Fitting a helical minibinder to a YlxR domain-containing protein

A surface that mixes exposed hydrocarbon with charged groups poses two problems at once: a binder must cover the nonpolar parts closely while leaving each charge with a partner or with access to water. The site considered here, on a YlxR domain-containing protein from Fusobacteriaceae, is such a surface, with leucine and methionine side chains lying among lysine, arginine and aspartate. All structures are computed rather than measured, as is every verdict on whether a replacement strengthens binding, weakens it or leaves it alone.

The target sequence is: MSNTHIPERTCVLCRAKKDKSKLFRLAKVKEGFYEFDKEQKKQARAVYVCKSLTCLGRLAKHNKVKLDSQDLMAMLSIINKANKNYLNILNSMKNSGELVFGINLLFENIEHVHFIVLAQDISKKNEEKILRRINELKIPYVTAGTMKELGKIFNKEEITVIGIKDKNMARGLIED

The starting binder, 63 residues long, is: HQMTEEEREIREVIEELMEEIAKLMKEYIAKKENGDDEEEIEEIERKIYVLIQIIKQLLEALQ

Predicted structure:
Amino acid sequence: MSNTHIPERTCVLCRAKKDKSKLFRLAKVKEGFYEFDKEQKKQARAVYVCKSLTCLGRLAKHNKVKLDSQDLMAMLSIINKANKNYLNILNSMKNSGELVFGINLLFENIEHVHFIVLAQDISKKNEEKILRRINELKIPYVTAGTMKELGKIFNKEEITVIGIKDKNMARGLIED
Amino acid sequence: HQMTEEEREIREVIEELMEEIAKLMKEYIAKKENGDDEEEIEEIERKIYVLIQIIKQLLEALQ
């Protein structure tokens, strides 16, 4: 795959700016009504929403960006499926010694980190801080699991972010 | 223990969704009494179900 820059878009709900791949695309059908453009093929104006539970929850009650229930359920299912995949992979790595946990250790070891897992419920402030650093270094990342879910895997109360130092383990996460 | 900003946001979204469910239940009752279109009524039911599923996932996030 080439090193083509992935376009960024702004989430209409939380205003976070992210790679387009981290956002749902909602294509306009009529004034106030949208449909989930899963395959990104619709030739219509669009808005974007983070692939996160909190943004999905705010979307589900939104007055001006309305979706039918079937689309909301499909989006929820995508978030859940991605979470299970990454959580299972992370659990298989928990005794490797190639993981760093939390923002401070991430930044201390950032030169050796090849892939990053962000918690779904990380604050916008912490997310922005991490993403600013990641974009400079072009480190790939995903958002998967809540802070408590990630913590449970590794016997900690909460984990905001996980850095993966092993290049081969990181490649496995990227390809899946 | 101080509640994190993230936990506070999750709780706020849950509260907002519960308020929306209450509004949808009132709308459901009104539309049934008025004899409105059945598909419209069924969509309200499905919407309530989806909101409940999102709330369940958010509650699991607080565990």

The binder meets the site with two helices. The first runs past target Gly57, Arg58 and Lys61, and the second past target Leu53, Leu72, Met73 and Leu76. Each mutant is made from, and compared with, the best design so far, called the parent.

The first mutant has tyrosine in place of Leu17 and proline in place of Glu43, and predicted affinity falls sharply. In the parent, Leu17 on the first helix rests against target Gly57, while Glu43 on the second hydrogen-bonds to target Ser69. The mutant cannot be placed reliably on the target. The larger ring may crowd a close approach, or proline may distort its helix.

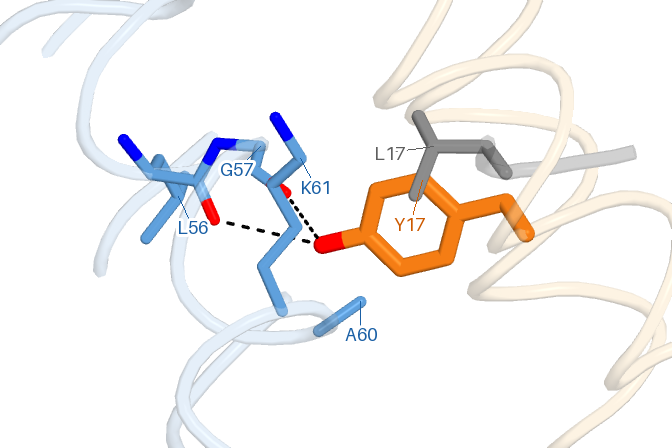
Tyrosine (orange) in place of binder Leu17 (gray), with target Leu56, Gly57, Ala60 and Lys61 in blue. Throughout, dashed lines are the polar contacts of just the one model drawn; the text follows the consensus of the predictions, so the two can differ.

With tryptophan in place of Lys47 and glutamine in place of Ile54, predicted affinity again falls steeply. On the parent's second helix, Lys47 hydrogen-bonds to the backbone of target Ala60 and touches target Leu72, and Ile54 lies against target Leu56 and Leu76. No dependable complex emerges, perhaps because an amide is a poor partner for two leucines and a rigid indole cannot imitate a flexible amine.

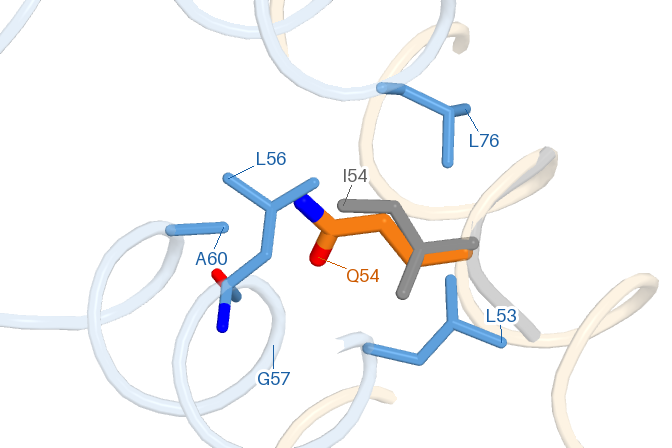
Glutamine in place of binder Ile54, overlaid on the parent's pose near target Leu53, Leu56 and Leu76.

Aspartate in place of Glu5, together with leucine in place of Glu16, produces a large fall in predicted affinity. In the parent's first helix, Glu5 only grazes target Ser123, whereas Glu16 lies along target Lys61 and forms a salt bridge with it. Leucine cannot supply that charge pairing, which is a plausible cause, although the mutant's position is too uncertain to show new contacts.

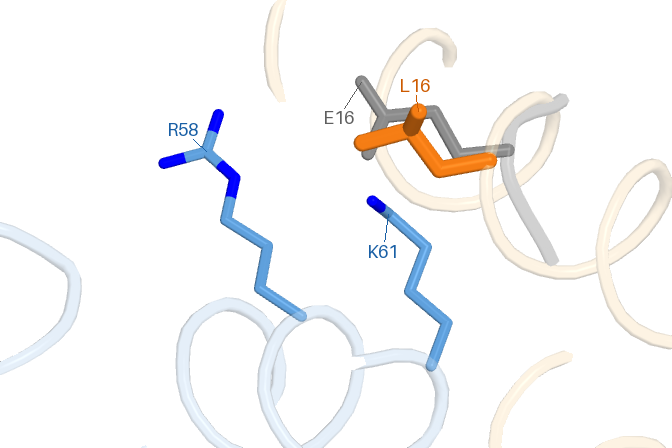
Leucine in place of binder Glu16, overlaid on the parent's pose beside target Arg58 and Lys61.

The next mutant carries histidine in place of Val13 and tryptophan in place of Gln53, and its predicted affinity falls far below the parent's. Binder Val13 sits against target Gly57 and Arg58, while binder Gln53 just reaches target Met73 and Leu76. Both replacements introduce rings that may hold the helices away from the surface, but there is no trustworthy bound structure to confirm this.

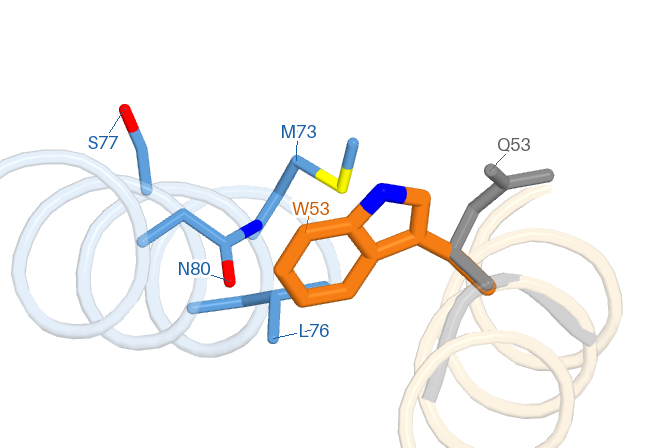
Tryptophan in place of binder Gln53, overlaid on the parent's pose near target Met73, Leu76 and Asn80.

Predicted affinity falls with lysine in place of Glu43 and serine in place of Leu51. Lys43 loses the glutamate's hydrogen bonds to target Ser69 and scarcely reaches it, and Ser51 gives up the leucine's contact with target Ala60. Farther away, the salt bridge from binder Glu7 to target Lys148 also disappears. Any of these losses could contribute.

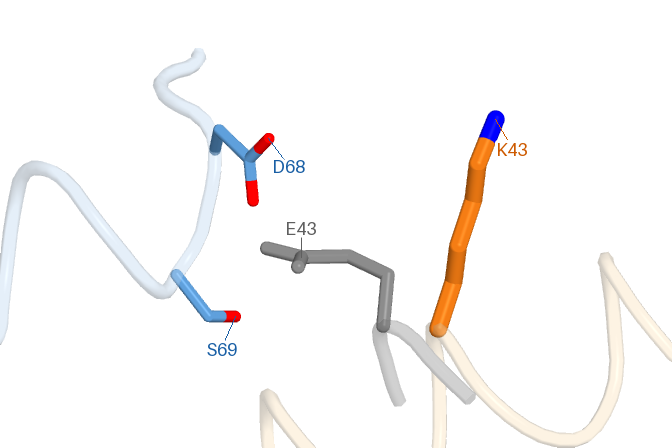
Lysine in place of binder Glu43, with target Asp68 and Ser69.

When the binder has glutamine in place of Val13 and methionine in place of Ile54, predicted affinity falls sharply. No clear binding arrangement replaces the parent's, in which Val13 meets target Gly57 and Arg58 and Ile54 meets target Leu56 and Leu76. Both new side chains are longer and lack a branch near the backbone, suggesting that compact shape matters at one or both positions.

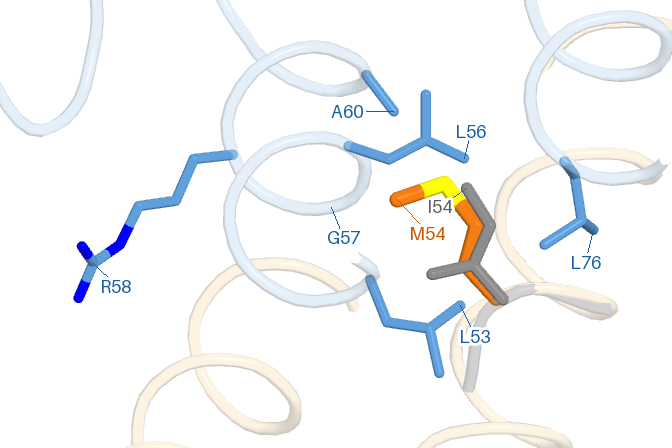
Methionine in place of binder Ile54, overlaid on the parent's pose among target Leu56, Gly57, Ala60 and Leu76.

With tyrosine in place of Glu20 and serine in place of Gln57, predicted affinity rises. On the first helix, Tyr20 lies against target Lys61 as the glutamate did, and its ring may offer the lysine a broader surface. On the second, Ser57 keeps the contact with target Leu53 and adds a hydrogen bond to target Asn80. Binder Glu9 and Val13 now meet target Thr54, and binder Gln53 settles against target Met73, although binder Leu51 eases away from target Ala60. The helices seem to seat a little differently, and neither replacement can be credited alone. Both are carried forward in the new parent.

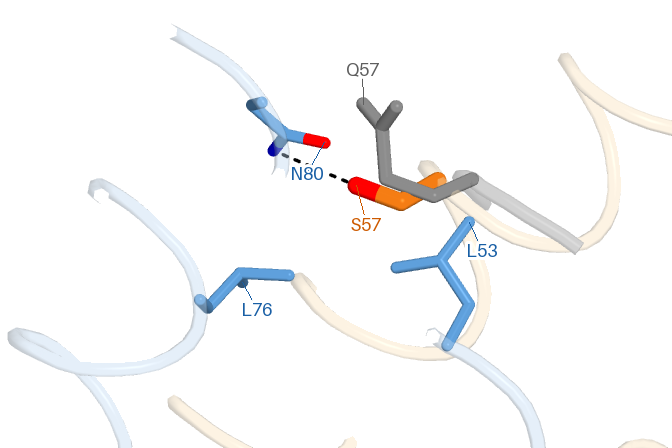
Serine in place of binder Gln57, with target Leu53, Leu76 and Asn80.

Arginine in place of Leu58 and glycine in place of Leu62 bring a steep fall in predicted affinity. Near the end of the parent's second helix, Leu58 covers target Leu53, and the backbone of Leu62 hydrogen-bonds to target Lys148. The mutant has no well-defined placement. Arginine would bring charge to a nonpolar contact, and glycine, though able to make the same backbone bond, may fray the helix.

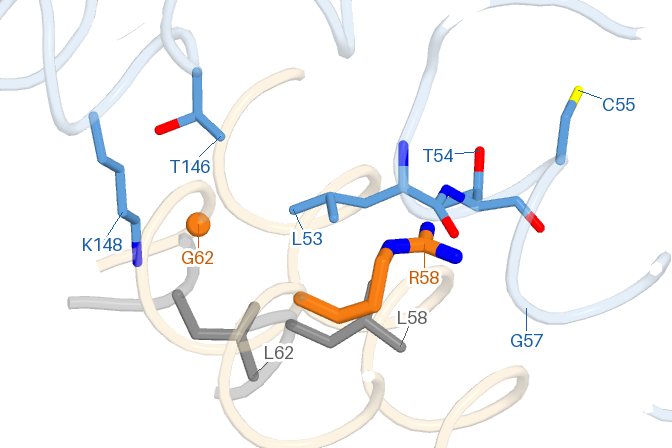
Arginine and glycine in place of binder Leu58 and Leu62, overlaid on the parent's pose near target Leu53, Thr146 and Lys148.

For the mutant with methionine in place of Glu6 and asparagine in place of Ser57, predicted affinity falls. Early in the first helix, Glu6 contacts target Asp121, Ile122, Ser123 and Met147 and hydrogen-bonds to the Ser123 backbone, whereas Met6 reaches only target Gln120 and Asp121. Asn57 retains the contacts with target Leu53 and Asn80 and adds target Leu76, which binder Ile54 loses. The salt bridge from binder Glu7 to target Lys148 also breaks, so the cost could arise on either helix.

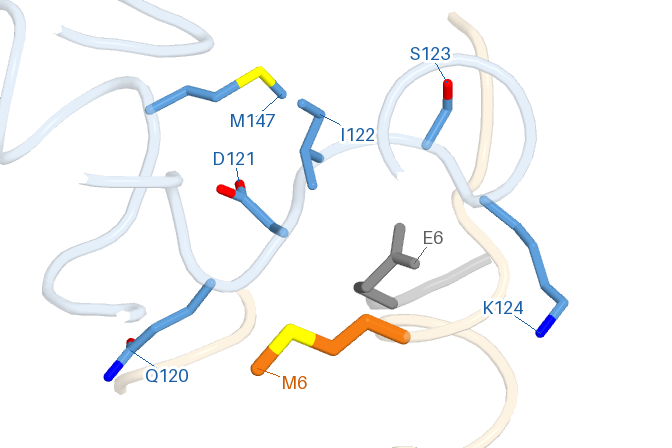
Methionine in place of binder Glu6, with target Gln120, Asp121, Ile122, Ser123 and Met147.

Aspartate in place of Glu9 with arginine in place of Ser57 also lowers predicted affinity. Asp9 preserves the salt bridge to target Arg58 but, one carbon shorter, no longer touches target Thr54. Binder Val13 loses that threonine too, and binder Glu16 loses a salt bridge to target Arg58. Arg57 still meets target Leu53 and bonds to target Asn80, so keeping that hydrogen bond does not by itself protect a design.

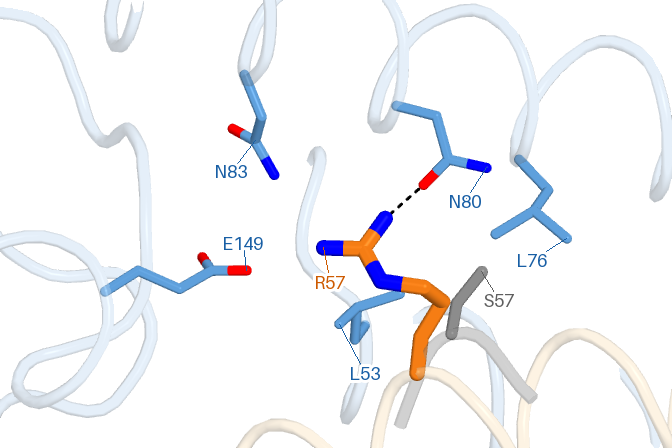
Arginine in place of binder Ser57, with target Leu53, Leu76, Asn80 and Glu149.

Arginine in place of Glu43 is next combined with phenylalanine in place of Leu51, and predicted affinity falls a long way. The parent's Glu43 hydrogen-bonds to target Ser69, and its Leu51 only brushes target Ala60. A light contact need not mean room for a ring, and reversing the charge at binder position 43 may also be costly. Without a reliable complex, both remain conjectures.

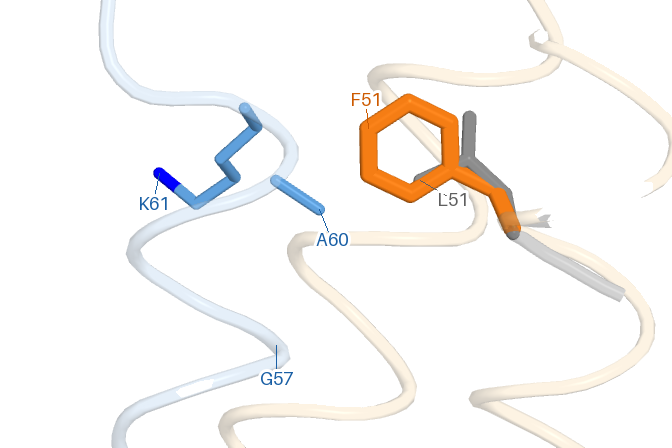
Phenylalanine in place of binder Leu51, overlaid on the parent's pose near target Gly57, Ala60 and Lys61.

Methionine in place of Ile10 and lysine in place of Met25 together raise predicted affinity. Ile10 lies at the limit of contact with target Thr54 and Asp121, whereas the longer Met10 rests against Thr54. Binder position 25, farther along the first helix, has no persistent target contact before or after, though lysine may suit a position left in water. Meanwhile binder Glu6 loses its contacts with target Ile122 and Ser123, including the hydrogen bond. The added packing is a plausible source of the gain, but it is not isolated. This mutant becomes the parent.

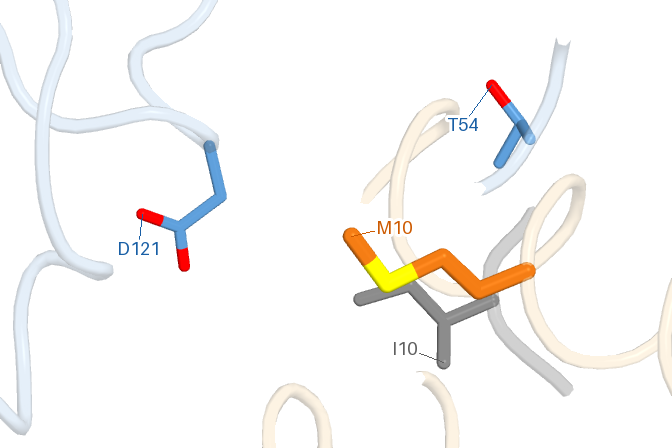
Methionine in place of binder Ile10, with target Thr54 and Asp121.

With leucine in place of Val50 and tyrosine in place of Ala61, predicted affinity falls. On the second helix, Val50 touches target Ser69, Leu72 and Met73, and Leu50 keeps only the last two. Tyr61 reaches target Leu53 and Gln120, where alanine merely skimmed target Leu53 and Thr146. Binder Glu6 loses target Asp121, and binder Glu43 its bond to the backbone of target Ser69, suggesting that the added bulk shifts the fit.

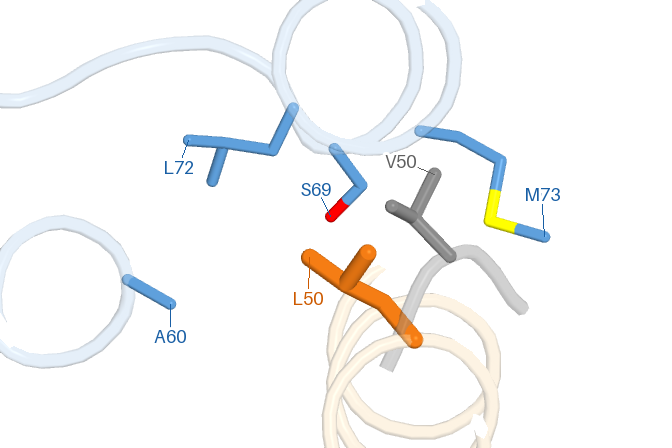
Leucine in place of binder Val50, with target Ser69, Leu72 and Met73.

Serine in place of Asp37 and alanine in place of Arg46 leave predicted affinity about the same. Binder position 37 lies in a loop without lasting target contact, and position 46, on the second helix, only grazes target Ser69 with either side chain. Binder Glu43 loses its hydrogen bonds to that serine, which suggests they are dispensable here. The parent is retained.

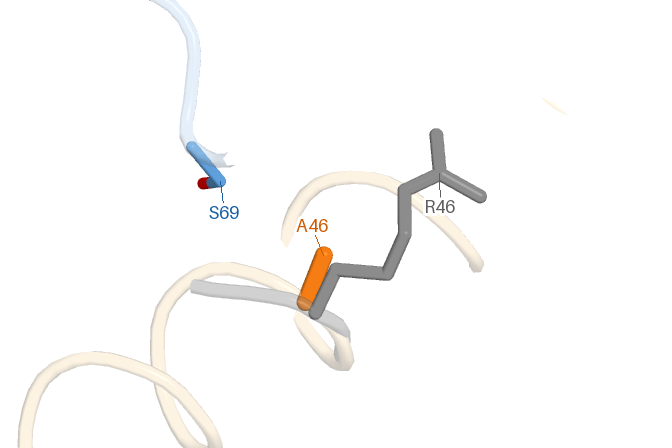
Alanine in place of binder Arg46, with target Ser69.

Given isoleucine in place of Ser57 and tryptophan in place of Gln63, predicted affinity falls. Ile57 touches target Leu53, Leu76 and Asn80 but lacks the hydroxyl that bonded to the asparagine, and may leave that amide covered without a partner. The binder's terminal residue hardly reaches target Lys148 in either form. Binder Lys47 also loses its bond to target Ala60, and binder Gln53 its contact with target Met73.

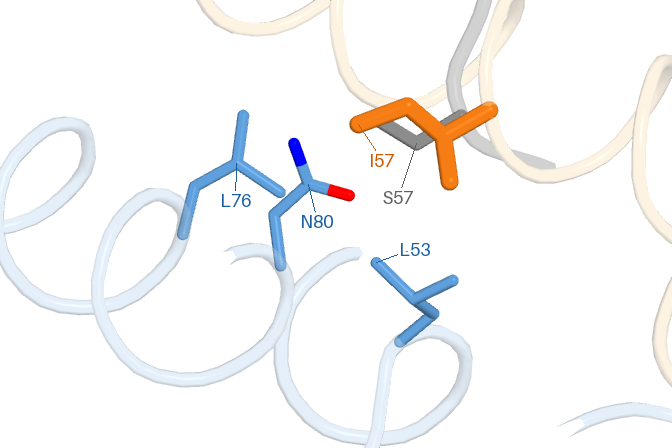
Isoleucine in place of binder Ser57, with target Leu53, Leu76 and Asn80.

With isoleucine in place of Gln2 and alanine in place of Glu40, predicted affinity is essentially unchanged. Neither position, one in the binder's opening loop and one in its second helix, holds a target contact before or after. Binder Glu6 regains contact with target Ile122 and Ser123 without evident benefit, and the parent stays.

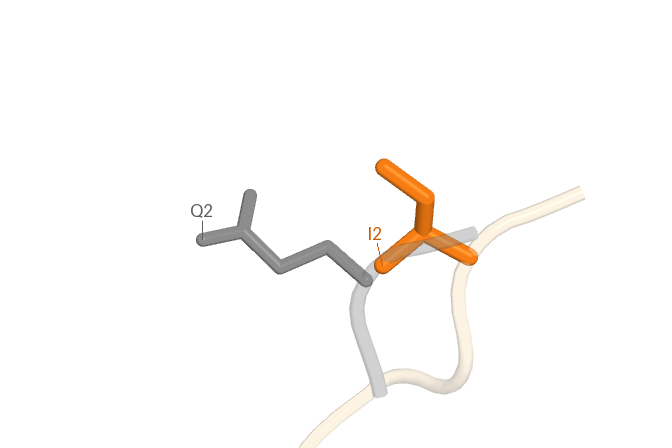
Isoleucine in place of binder Gln2, with no target residue near enough to draw.

The best design therefore carries Met10, Tyr20, Lys25 and Ser57. Its modelled interface is well defined, and its predicted affinity is far above that of the starting binder.

Its sequence is: HQMTEEEREMREVIEELMEYIAKLKKEYIAKKENGDDEEEIEEIERKIYVLIQIIKSLLEALQ

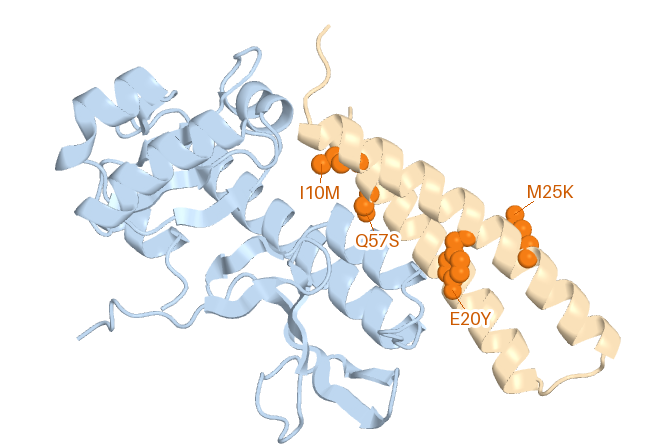
The final complex, with the target pale blue, the binder pale orange, and binder Met10, Tyr20, Lys25 and Ser57 as orange spheres.

The predictions favor a centre of aliphatic binder side chains: Val13 and Leu17 over target Gly57, Val50 against target Leu72 and Met73, Ile54 against target Leu56 and Leu76, and Leu58 on target Leu53. Beside it, they favor acidic residues facing target Arg58, supplied by binder Glu9, Glu12 and Glu16, along with a long nonpolar Met10 reaching target Thr54 and an aromatic Tyr20 against target Lys61. Binder Lys47 donates a hydrogen bond to the backbone of target Ala60. At binder position 57, a small polar partner for target Asn80 appears preferable, since designs with serine outperform those with glutamine, asparagine, arginine or isoleucine.

Because replacements come in pairs, each preference remains an inference. With that caution, the predictions argue against enlarging the central side chains, making them polar or charged, removing the acid at binder position 16, making position 43 basic, or putting proline or glycine into the second helix. They favor keeping the compact centre and refining the contacts around it.